The target is an immunoglobulin V-set domain-containing protein from Endopterygota.

Target sequence: MIVSYVSWIRHRDIHILTVGSYTYTSDQRFQANHHPETDEWTLQIKWAQKRDAGIYECQISTQPVRSYFVSLNVVGKYPKHEQQMCI

Starting nanobody, numbered sequentially along the chain: QVQLVESGGGLVQPGGSLRLSCAASGSIAIVIVSGWYRQAPGKQRELVAHIDIEGTIEYADSVKGRFTISRDNAKNTVYLQMNSLKPEDTAVYYCNELFLLRRGDSGGRPRPEDSWGQGTQVTVSS

Predicted complex (target, then binder):
């Protein structure tokens, strides 16, 4: 398979959030976006809350698989859109 | 482990039809993309069609309008309906799937697995 896909996984419960641009989780606040010019993938979390803070895994379907772990901090008093980037 | 088994190949006259099936067995995994590839003698393996988890489909130019890929998620089976077959379609056809193994299947954390079937022969001849 010559096409690589990025999957986002919430580390605290090992829950698969997105596969490519498809939101697999029932929580539709999560959306993965591909930025073709830079070949970057981001995970957007709409209305992020304190319970969303933590570690997220960006997994690239290469052989061998490559994983990057990013930390999300949720600050402020109101839910807001948060975005994390995978290189 | 996920295993892929192709079926539906055979000998057919030009203009005929065949339906290939590729059944996935083993653990329950998330299918990211399913595809059909073919390899004729003396040639490199080439993409015929693929369908991804969002339902996006691509075909090789040589088969557009004649071949149709589809997937039955309940049966974990991908199909290739081949109509208006030509001698140039003669090849071994392979299915390929990229899976995301879930926590229970991966022994700890999700990971991708790229799997191939062993192939099924399609021969288009008078």
């Amino acid at each position: 398979m010559i096409v690589s896909y990025v999957s986002w996984i919430r580390h605290r419960d090992i829950h698969i959030l997105t596969v490519g641009s498809y939101t697999y989780t029932s929580d539709q606040r999560f959306q993965a976006n591909h930025h073709p010019e830079t070949d970057e993938w981001t995970l957007q979390i709409k209305w992020a809350q304190k319970r969303d803070a933590g570690i997220y895994e960006c997994q690239i379907s290469t052989q061998p698989v490559r994983s990057y772990f990013v930390s999300l901090n949720v600050v402020g008093k109101y839910p807001k859109h948060e975005q994390q980037m995978c290189i | 482990q996920v295993q892929l088994v192709e079926s539906g190949g055979g000998l057919v006259q030009p203009g005929g039809s065949l339906r290939l099936s590729c059944a996935a067995s083993g653990s329950i995994a998330i299918v990211i993309v399913s595809g059909w590839y073919r390899q004729a003698p003396g040639k490199q393996r080439e993409l015929v069609a693929h369908i991804d988890i969002e339902g996006t489909i691509e075909y090789a130019d040589s088969v557009k309008g004649r071949f149709t890929i589809s997937r039955d998620n309940a049966k974990n089976t991908v199909y290739l309906q081949m109509n208006s077959l030509k001698p140039e379609d003669t090849a071994v056809y392979y299915c390929n799937e990229l899976f995301l193994l879930r926590r229970g299947d991966s022994g700890g954390r999700p990971r991708p697995e790229d799997s191939w079937g062993q192939g099924t022969q399609v021969t288009v001849s008078s």

All structures and effects on binding described here are computed predictions, and none has been measured.

## Candidate 1: L98Y

L98Y, in the binder's CDR3, is expected to hurt relative to the starting design, which serves as the first reference. L98 rests against target M1 and S61. The tyrosine cannot be placed reliably, so crowding by its larger ring is only a possible explanation.

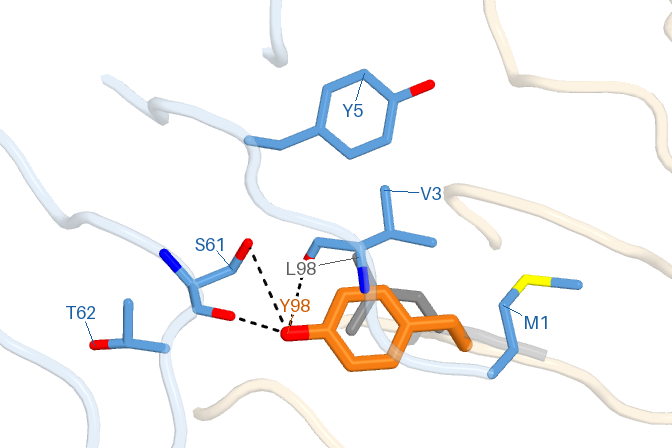
L98Y near target M1, Y5 and S61, with the old side chain in gray, the new one in orange and target residues in blue. Here and below, any dashes link polar atoms that lie close in one sampled model; the text counts only contacts that most of the models share.

## Candidate 2: L98E

With L98E, predicted affinity is also lower, and the reference stands. No dependable structure emerges, but a carboxylate is probably a poor substitute for leucine beside the nonpolar side chain of target M1.

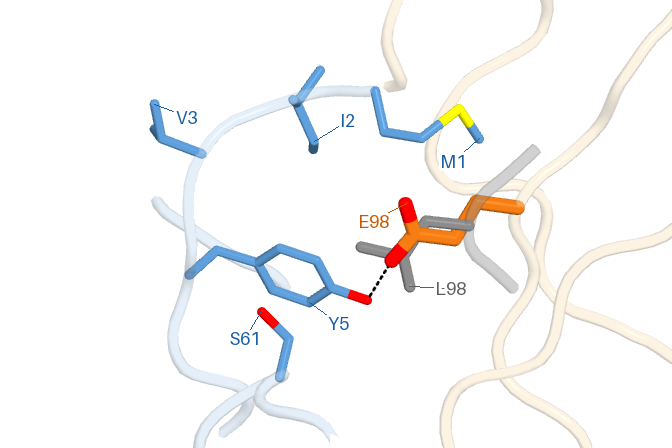
L98E beside target M1, I2, V3, Y5 and S61.

## Candidate 3: N96G and L100V

Pairing N96G with L100V in CDR3 gives a large predicted loss. In the reference, N96 touches target M1 and L100 touches target I16. Both mutations shorten side chains and could leave gaps, although the bound geometry is uncertain and their effects cannot be separated.

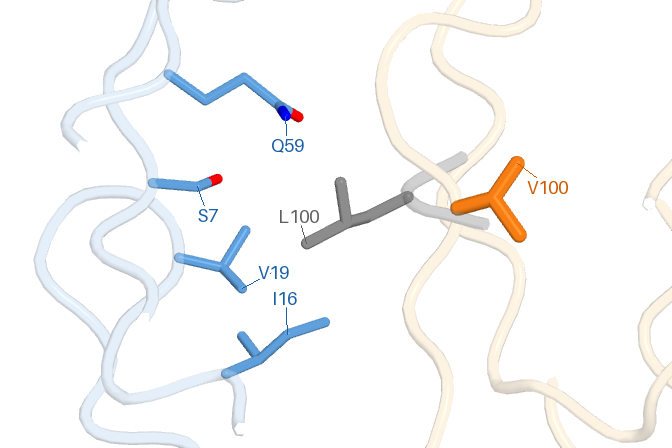
L100V with target S7, I16, V19 and Q59.

## Candidate 4: L98E and L101P

L98E and L101P together are expected to hurt badly. Binder L101 has no consistent partner on the target, yet the pair fares worse than L98E alone. Proline may distort CDR3 by restricting its backbone, though there is no trustworthy structure to confirm this.

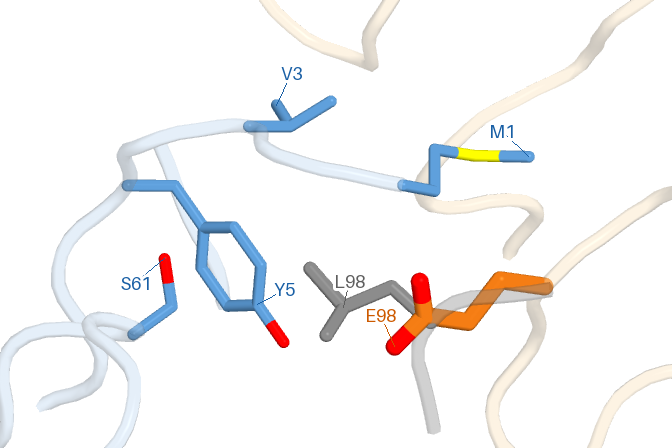
L98E among target M1, V3, Y5 and S61.

## Candidate 5: V33L and I53V

Predicted affinity falls with V33L in CDR1 and I53V in CDR2. V33 lies against target M1 and Y5, and I53 against target V19 and Y22. Both replacements remain hydrophobic, which suggests that size or shape matters at one site at least, but their placement is unresolved.

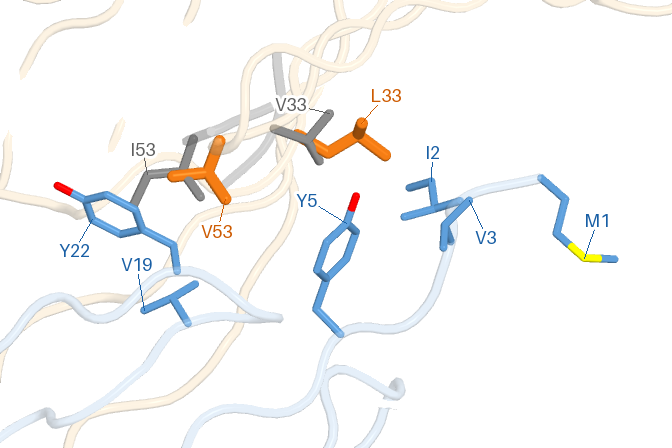
V33L and I53V near target M1, Y5, V19 and Y22.

## Candidate 6: L100W

L100W brings a large predicted loss. Leucine makes a nonpolar contact with target I16, whereas tryptophan has no well-defined position in the model. The space beside I16 may be too small for an indole ring.

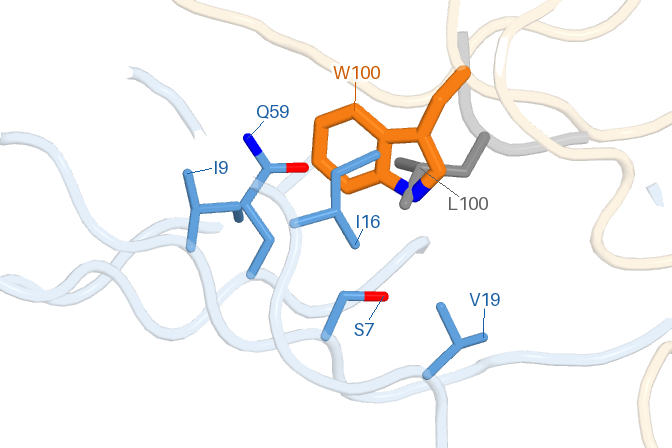
L100W with target S7, I9, I16, V19 and Q59.

## Candidate 7: I53T and E54Y

The CDR2 mutations I53T and E54Y make predicted affinity much lower, so the starting design remains the reference. There, I53 covers target V19 and Y22, while E54 meets target S21 and Y22 and hydrogen-bonds to the Y22 backbone. Threonine offers less nonpolar surface and tyrosine replaces an acid with a bulky ring. Either could be responsible, and the complex is too uncertain to say more.

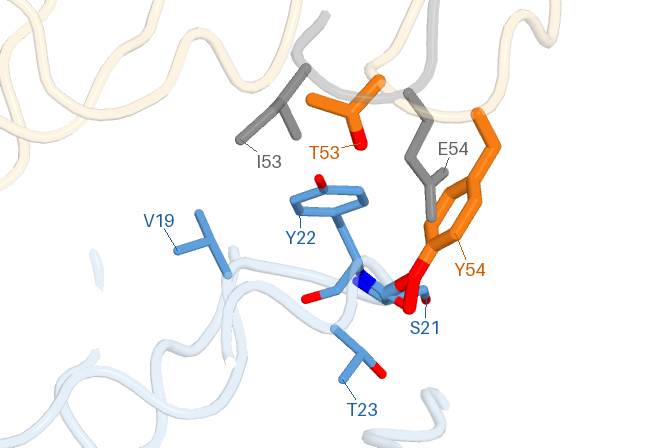
I53T and E54Y alongside target V19, S21, Y22 and T23.

## Candidate 8: P112F

P112F, in CDR3, is expected to help, and this candidate becomes the reference. Proline touches target Q59, S61 and V65. Phenylalanine gives up V65, keeps the others and extends to target Y5, V6, S7 and I60. Its backbone also hydrogen-bonds to Q59, consistent with gaining the amide hydrogen that proline lacks.

Elsewhere, binder L98 shifts from target M1 to Y5, while I53 leaves target V19 and E54 leaves target S21. The broad footprint of the ring and the new bond plausibly outweigh these lost contacts.

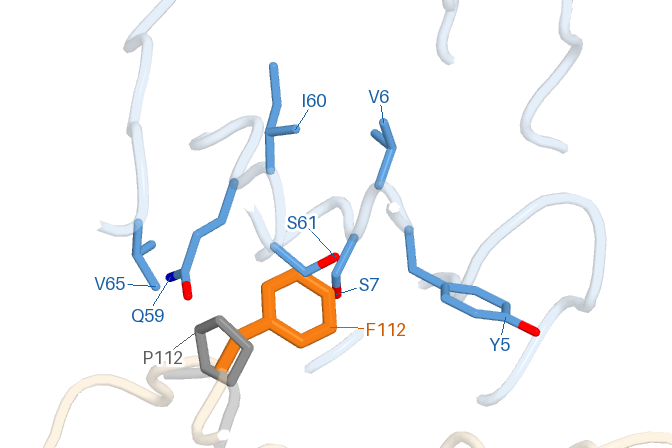
P112F among target Y5, V6, S7, Q59, I60, S61 and V65.

## Candidate 9: F112I

Against the new reference, F112I is a predicted loss. Isoleucine retains the backbone bond to target Q59 and reaches V65, but loses Y5, V6 and I60. Binder I53 recovers target V19 without making up the difference. The phenyl ring therefore seems to contribute beyond the backbone bond, and F112 stays.

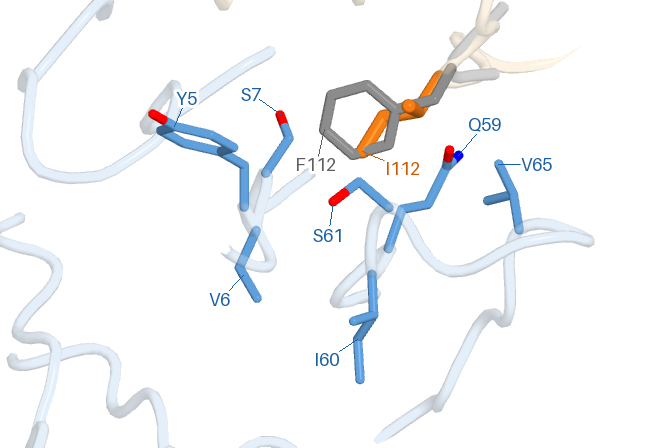
F112I with target Y5, V6, S7, Q59, I60, S61 and V65.

## Candidate 10: L100I

L100I lowers predicted affinity and is dropped. Where leucine sits against target I16, isoleucine only grazes S7, I16 and V19. The two are isomers, so the likely cause is shape: branching nearer the backbone appears to fit less well here.

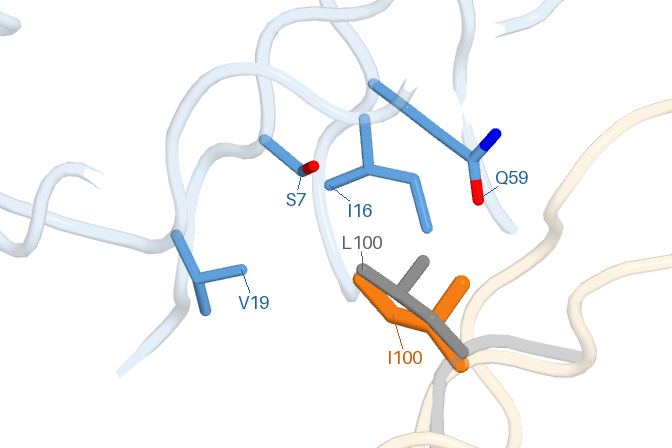
L100I beside target S7, I16, V19 and Q59.

## Candidate 11: I32V

The CDR1 mutation I32V yields a predicted gain and joins P112F in the reference. Valine touches target Y5 and V19 just as isoleucine does, so the contacts do not explain why the smaller side chain is preferred.

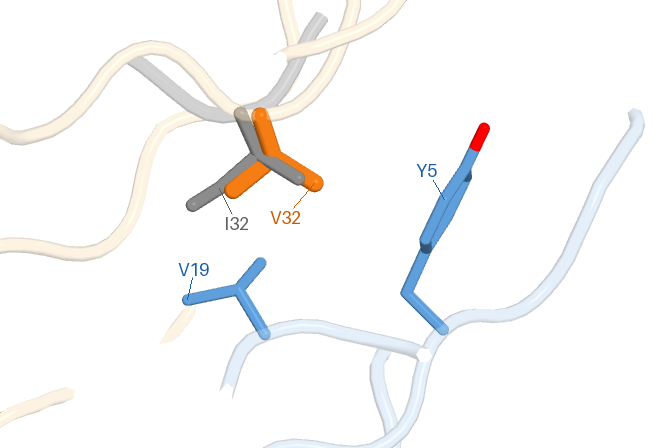
I32V next to target Y5 and V19.

## Candidate 12: R109F

R109F, in CDR3, leaves predicted affinity about the same and is not retained. R109 forms a salt bridge with target E57 in the starting design, but in the current reference it merely brushes I14, E57, S67 and F69. Phenylalanine settles against target H11 and I14 with no evident net benefit.

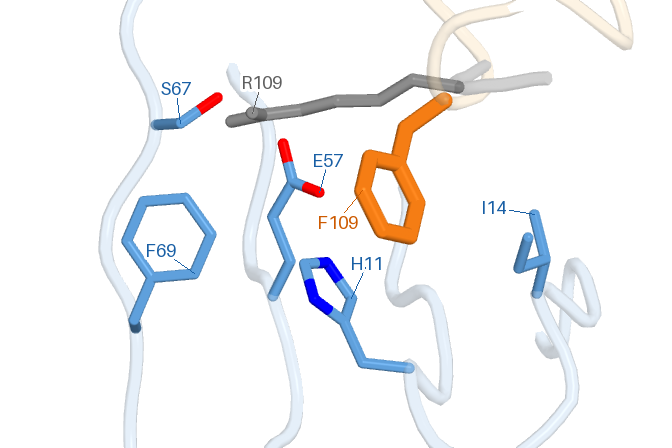
R109F near target H11, I14, E57, S67 and F69.

## Candidate 13: R109K and D114N

Together, the CDR3 mutations R109K and D114N are predicted to be roughly neutral, and the reference is unchanged. K109 forms a salt bridge with target E57, and binder R103 gains contact with target I14. N114 trades the aspartate's hydrogen bond to the target M1 backbone for a bond and packing with target Q63. These changes may cancel, or each may matter little.

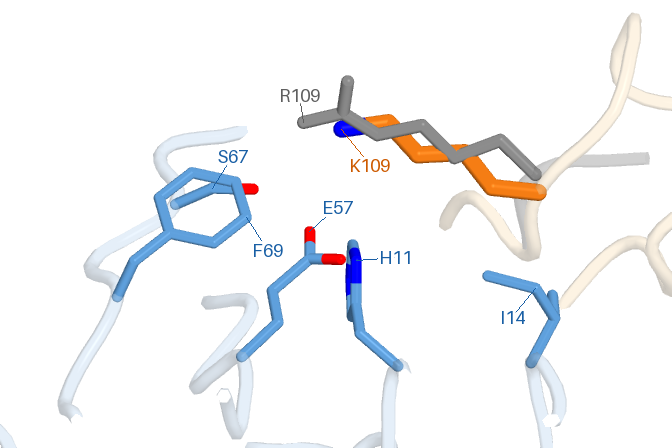
R109K with target H11, I14, E57, S67 and F69.

## Candidate 14: L100I and R111N

A large predicted loss follows from L100I combined with R111N. I100 contacts target V19 in place of I16. Further along CDR3, R111 only skims target Q59, V65 and S67, and asparagine stays similarly loose near Q59 and V65. L100I is already unfavorable alone, but the sparse contacts at 111 do not account for the larger drop.

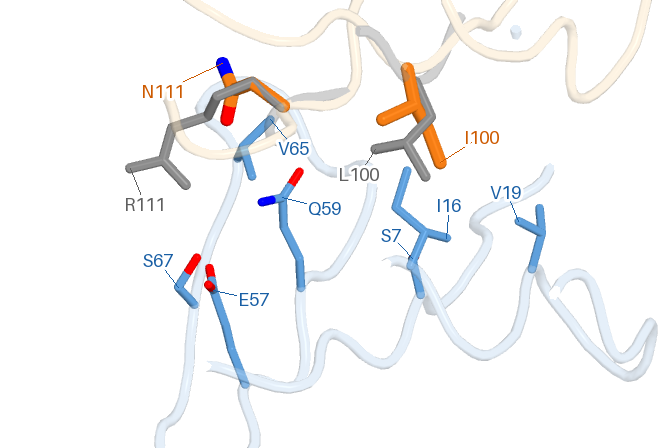
L100I and R111N near target I16, V19, Q59, V65 and S67.

## Candidate 15: R109L and F112L

R109L with F112L is expected to hurt. L109 meets target I14, while L112 keeps the backbone bond to target Q59 but exchanges Y5 and V6 for V65. Binder L100 also gains target S7, and I30 loses target I16. Earlier candidates make the missing ring a plausible cause, though neither mutation is tested alone.

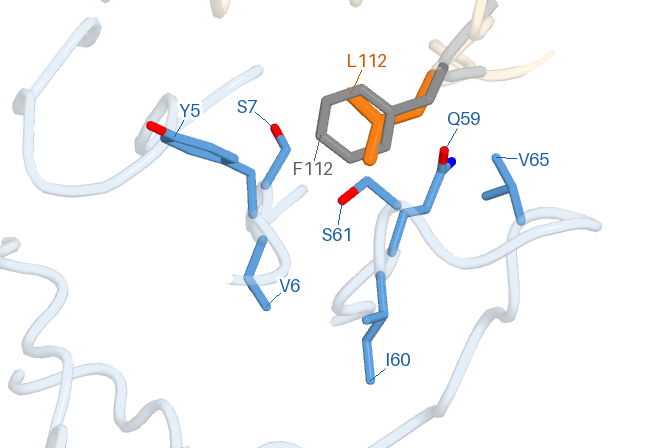
F112L beside target Y5, V6, S7, Q59, I60, S61 and V65.

## Candidate 16: L98F

Predicted affinity is far lower with L98F. Phenylalanine touches target Y5 and S61, as leucine does, but the surrounding contacts change. In CDR1, I30 moves from target I16 to V19 and Y22, V32 loses target V19, and V33 loses target M1. Binder F112 meanwhile picks up V19. A ring at 98 may disturb its neighbors, which would also fit the result for L98Y.

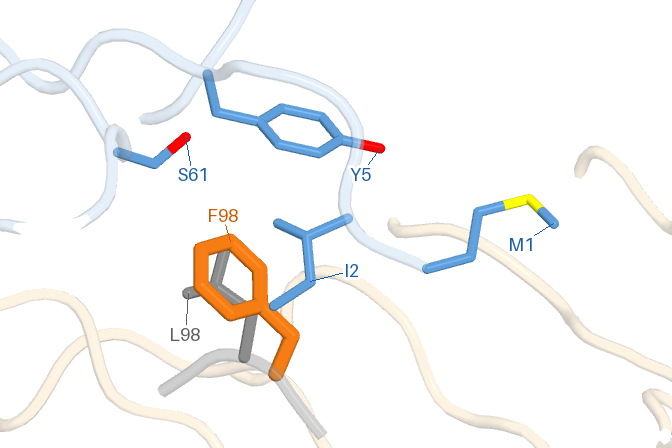
L98F among target M1, I2, Y5 and S61.

## Candidate 17: F112M

F112M produces a predicted loss, so phenylalanine is again kept. Methionine preserves contact with target Y5, V6, S7 and S61, holds the backbone bond to Q59 and adds V65, but no longer lies against Q59 and I60. A flexible chain apparently cannot cover both sides of this site as the flat ring does. New contacts from binder D52 to target Y5 and from E54 to target S21 do not compensate.

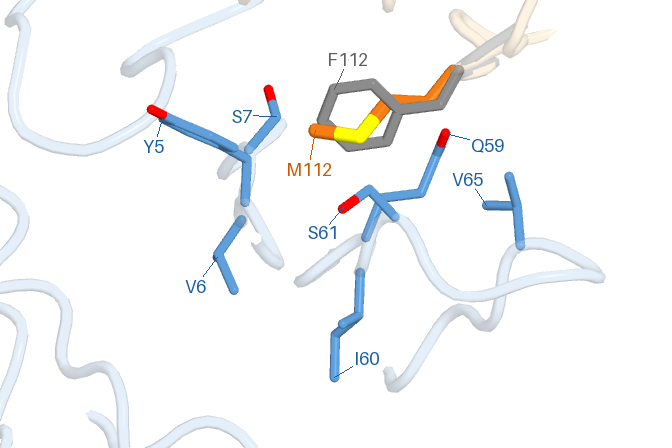
F112M near target Y5, V6, S7, Q59, I60, S61 and V65.

## Candidate 18: D52Y and D114E

With D52Y in CDR2 and D114E in CDR3, predicted affinity is higher, and both enter the reference. D52 scarcely reaches target Y5, whereas tyrosine rests on V3 and Y5. The longer E114 keeps the hydrogen bond to the target M1 backbone, lies against M1 and also bonds to target Q63.

Around them, framework Y37 gains a hydrogen bond to the target I2 backbone. Binder E54 gives up packing with target Y22 and now touches and bonds to Y5, while I30 loses target I16. Closer engagement of the target's N-terminal segment probably underlies the gain, but neither mutation can be credited separately.

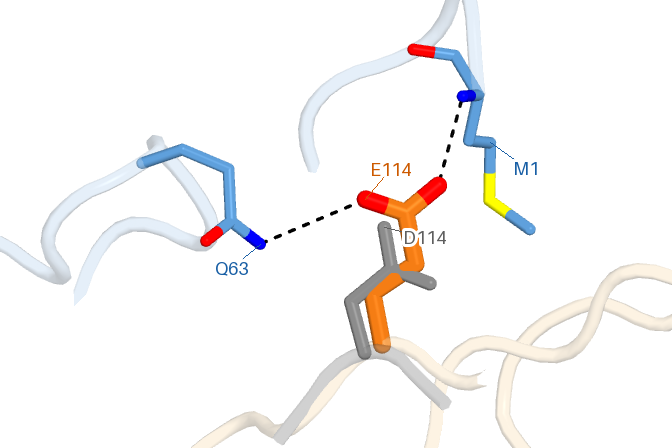
D114E with target M1 and Q63.

## Candidate 19: E97Y

E97Y, in CDR3, makes no appreciable difference to predicted affinity and is not adopted. Glutamate has only a glancing contact with target M1, and tyrosine has no persistent one, suggesting that this side chain contributes little to the interface.

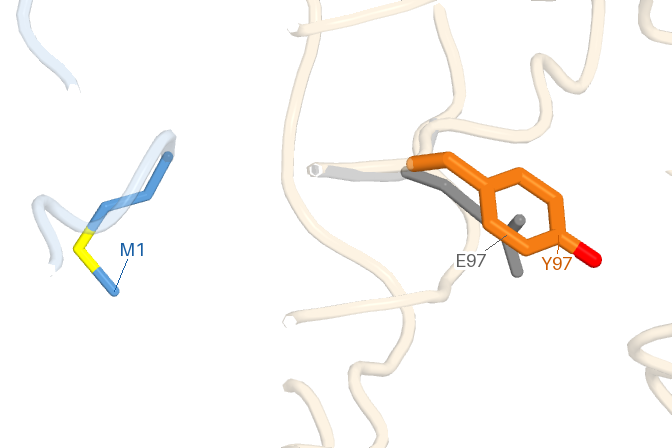
E97Y and target M1.

## The final design and what the predictions favor

Candidate 18 is the best design overall. It carries I32V, D52Y, P112F and D114E, its modelled interface is confident, and its predicted affinity is much higher than that of the starting nanobody.

Final sequence: QVQLVESGGGLVQPGGSLRLSCAASGSIAIVVVSGWYRQAPGKQRELVAHIYIEGTIEYADSVKGRFTISRDNAKNTVYLQMNSLKPEDTAVYYCNELFLLRRGDSGGRPRFEESWGQGTQVTVSS

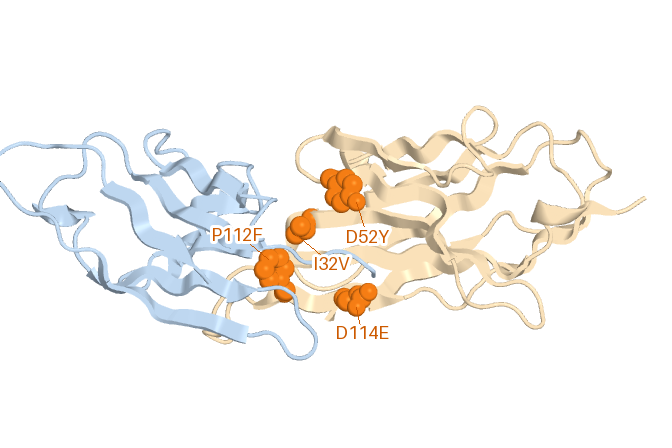
The final complex, with the target in pale blue, the binder in pale orange and side chains that differ from the start as orange spheres.

The predictions favor phenylalanine at binder position 112, spanning target Y5 to S7 and Q59 to S61, over proline, isoleucine or methionine. Both F112 and binder P110 form backbone hydrogen bonds with target Q59, and P110 also covers target I9, I14 and I16. Leucine is preferred at 98, against target M1, Y5 and S61, and at 100, against target I16. Aromatic or acidic residues at 98 are best avoided, as are tryptophan and isoleucine at 100.

At the target's N-terminal segment, the favored arrangement is a compact valine at binder position 32, with tyrosine at 52 and glutamate at 114 as a pair. The binder's original V33, I53, E54 and N96 are worth keeping, as is a residue other than proline at 101, although that evidence comes only from combined mutations. Positions 97 and 109 appear more tolerant. Across the closely packed positions, the predictions favor a side chain of matching size and shape over one that is merely hydrophobic.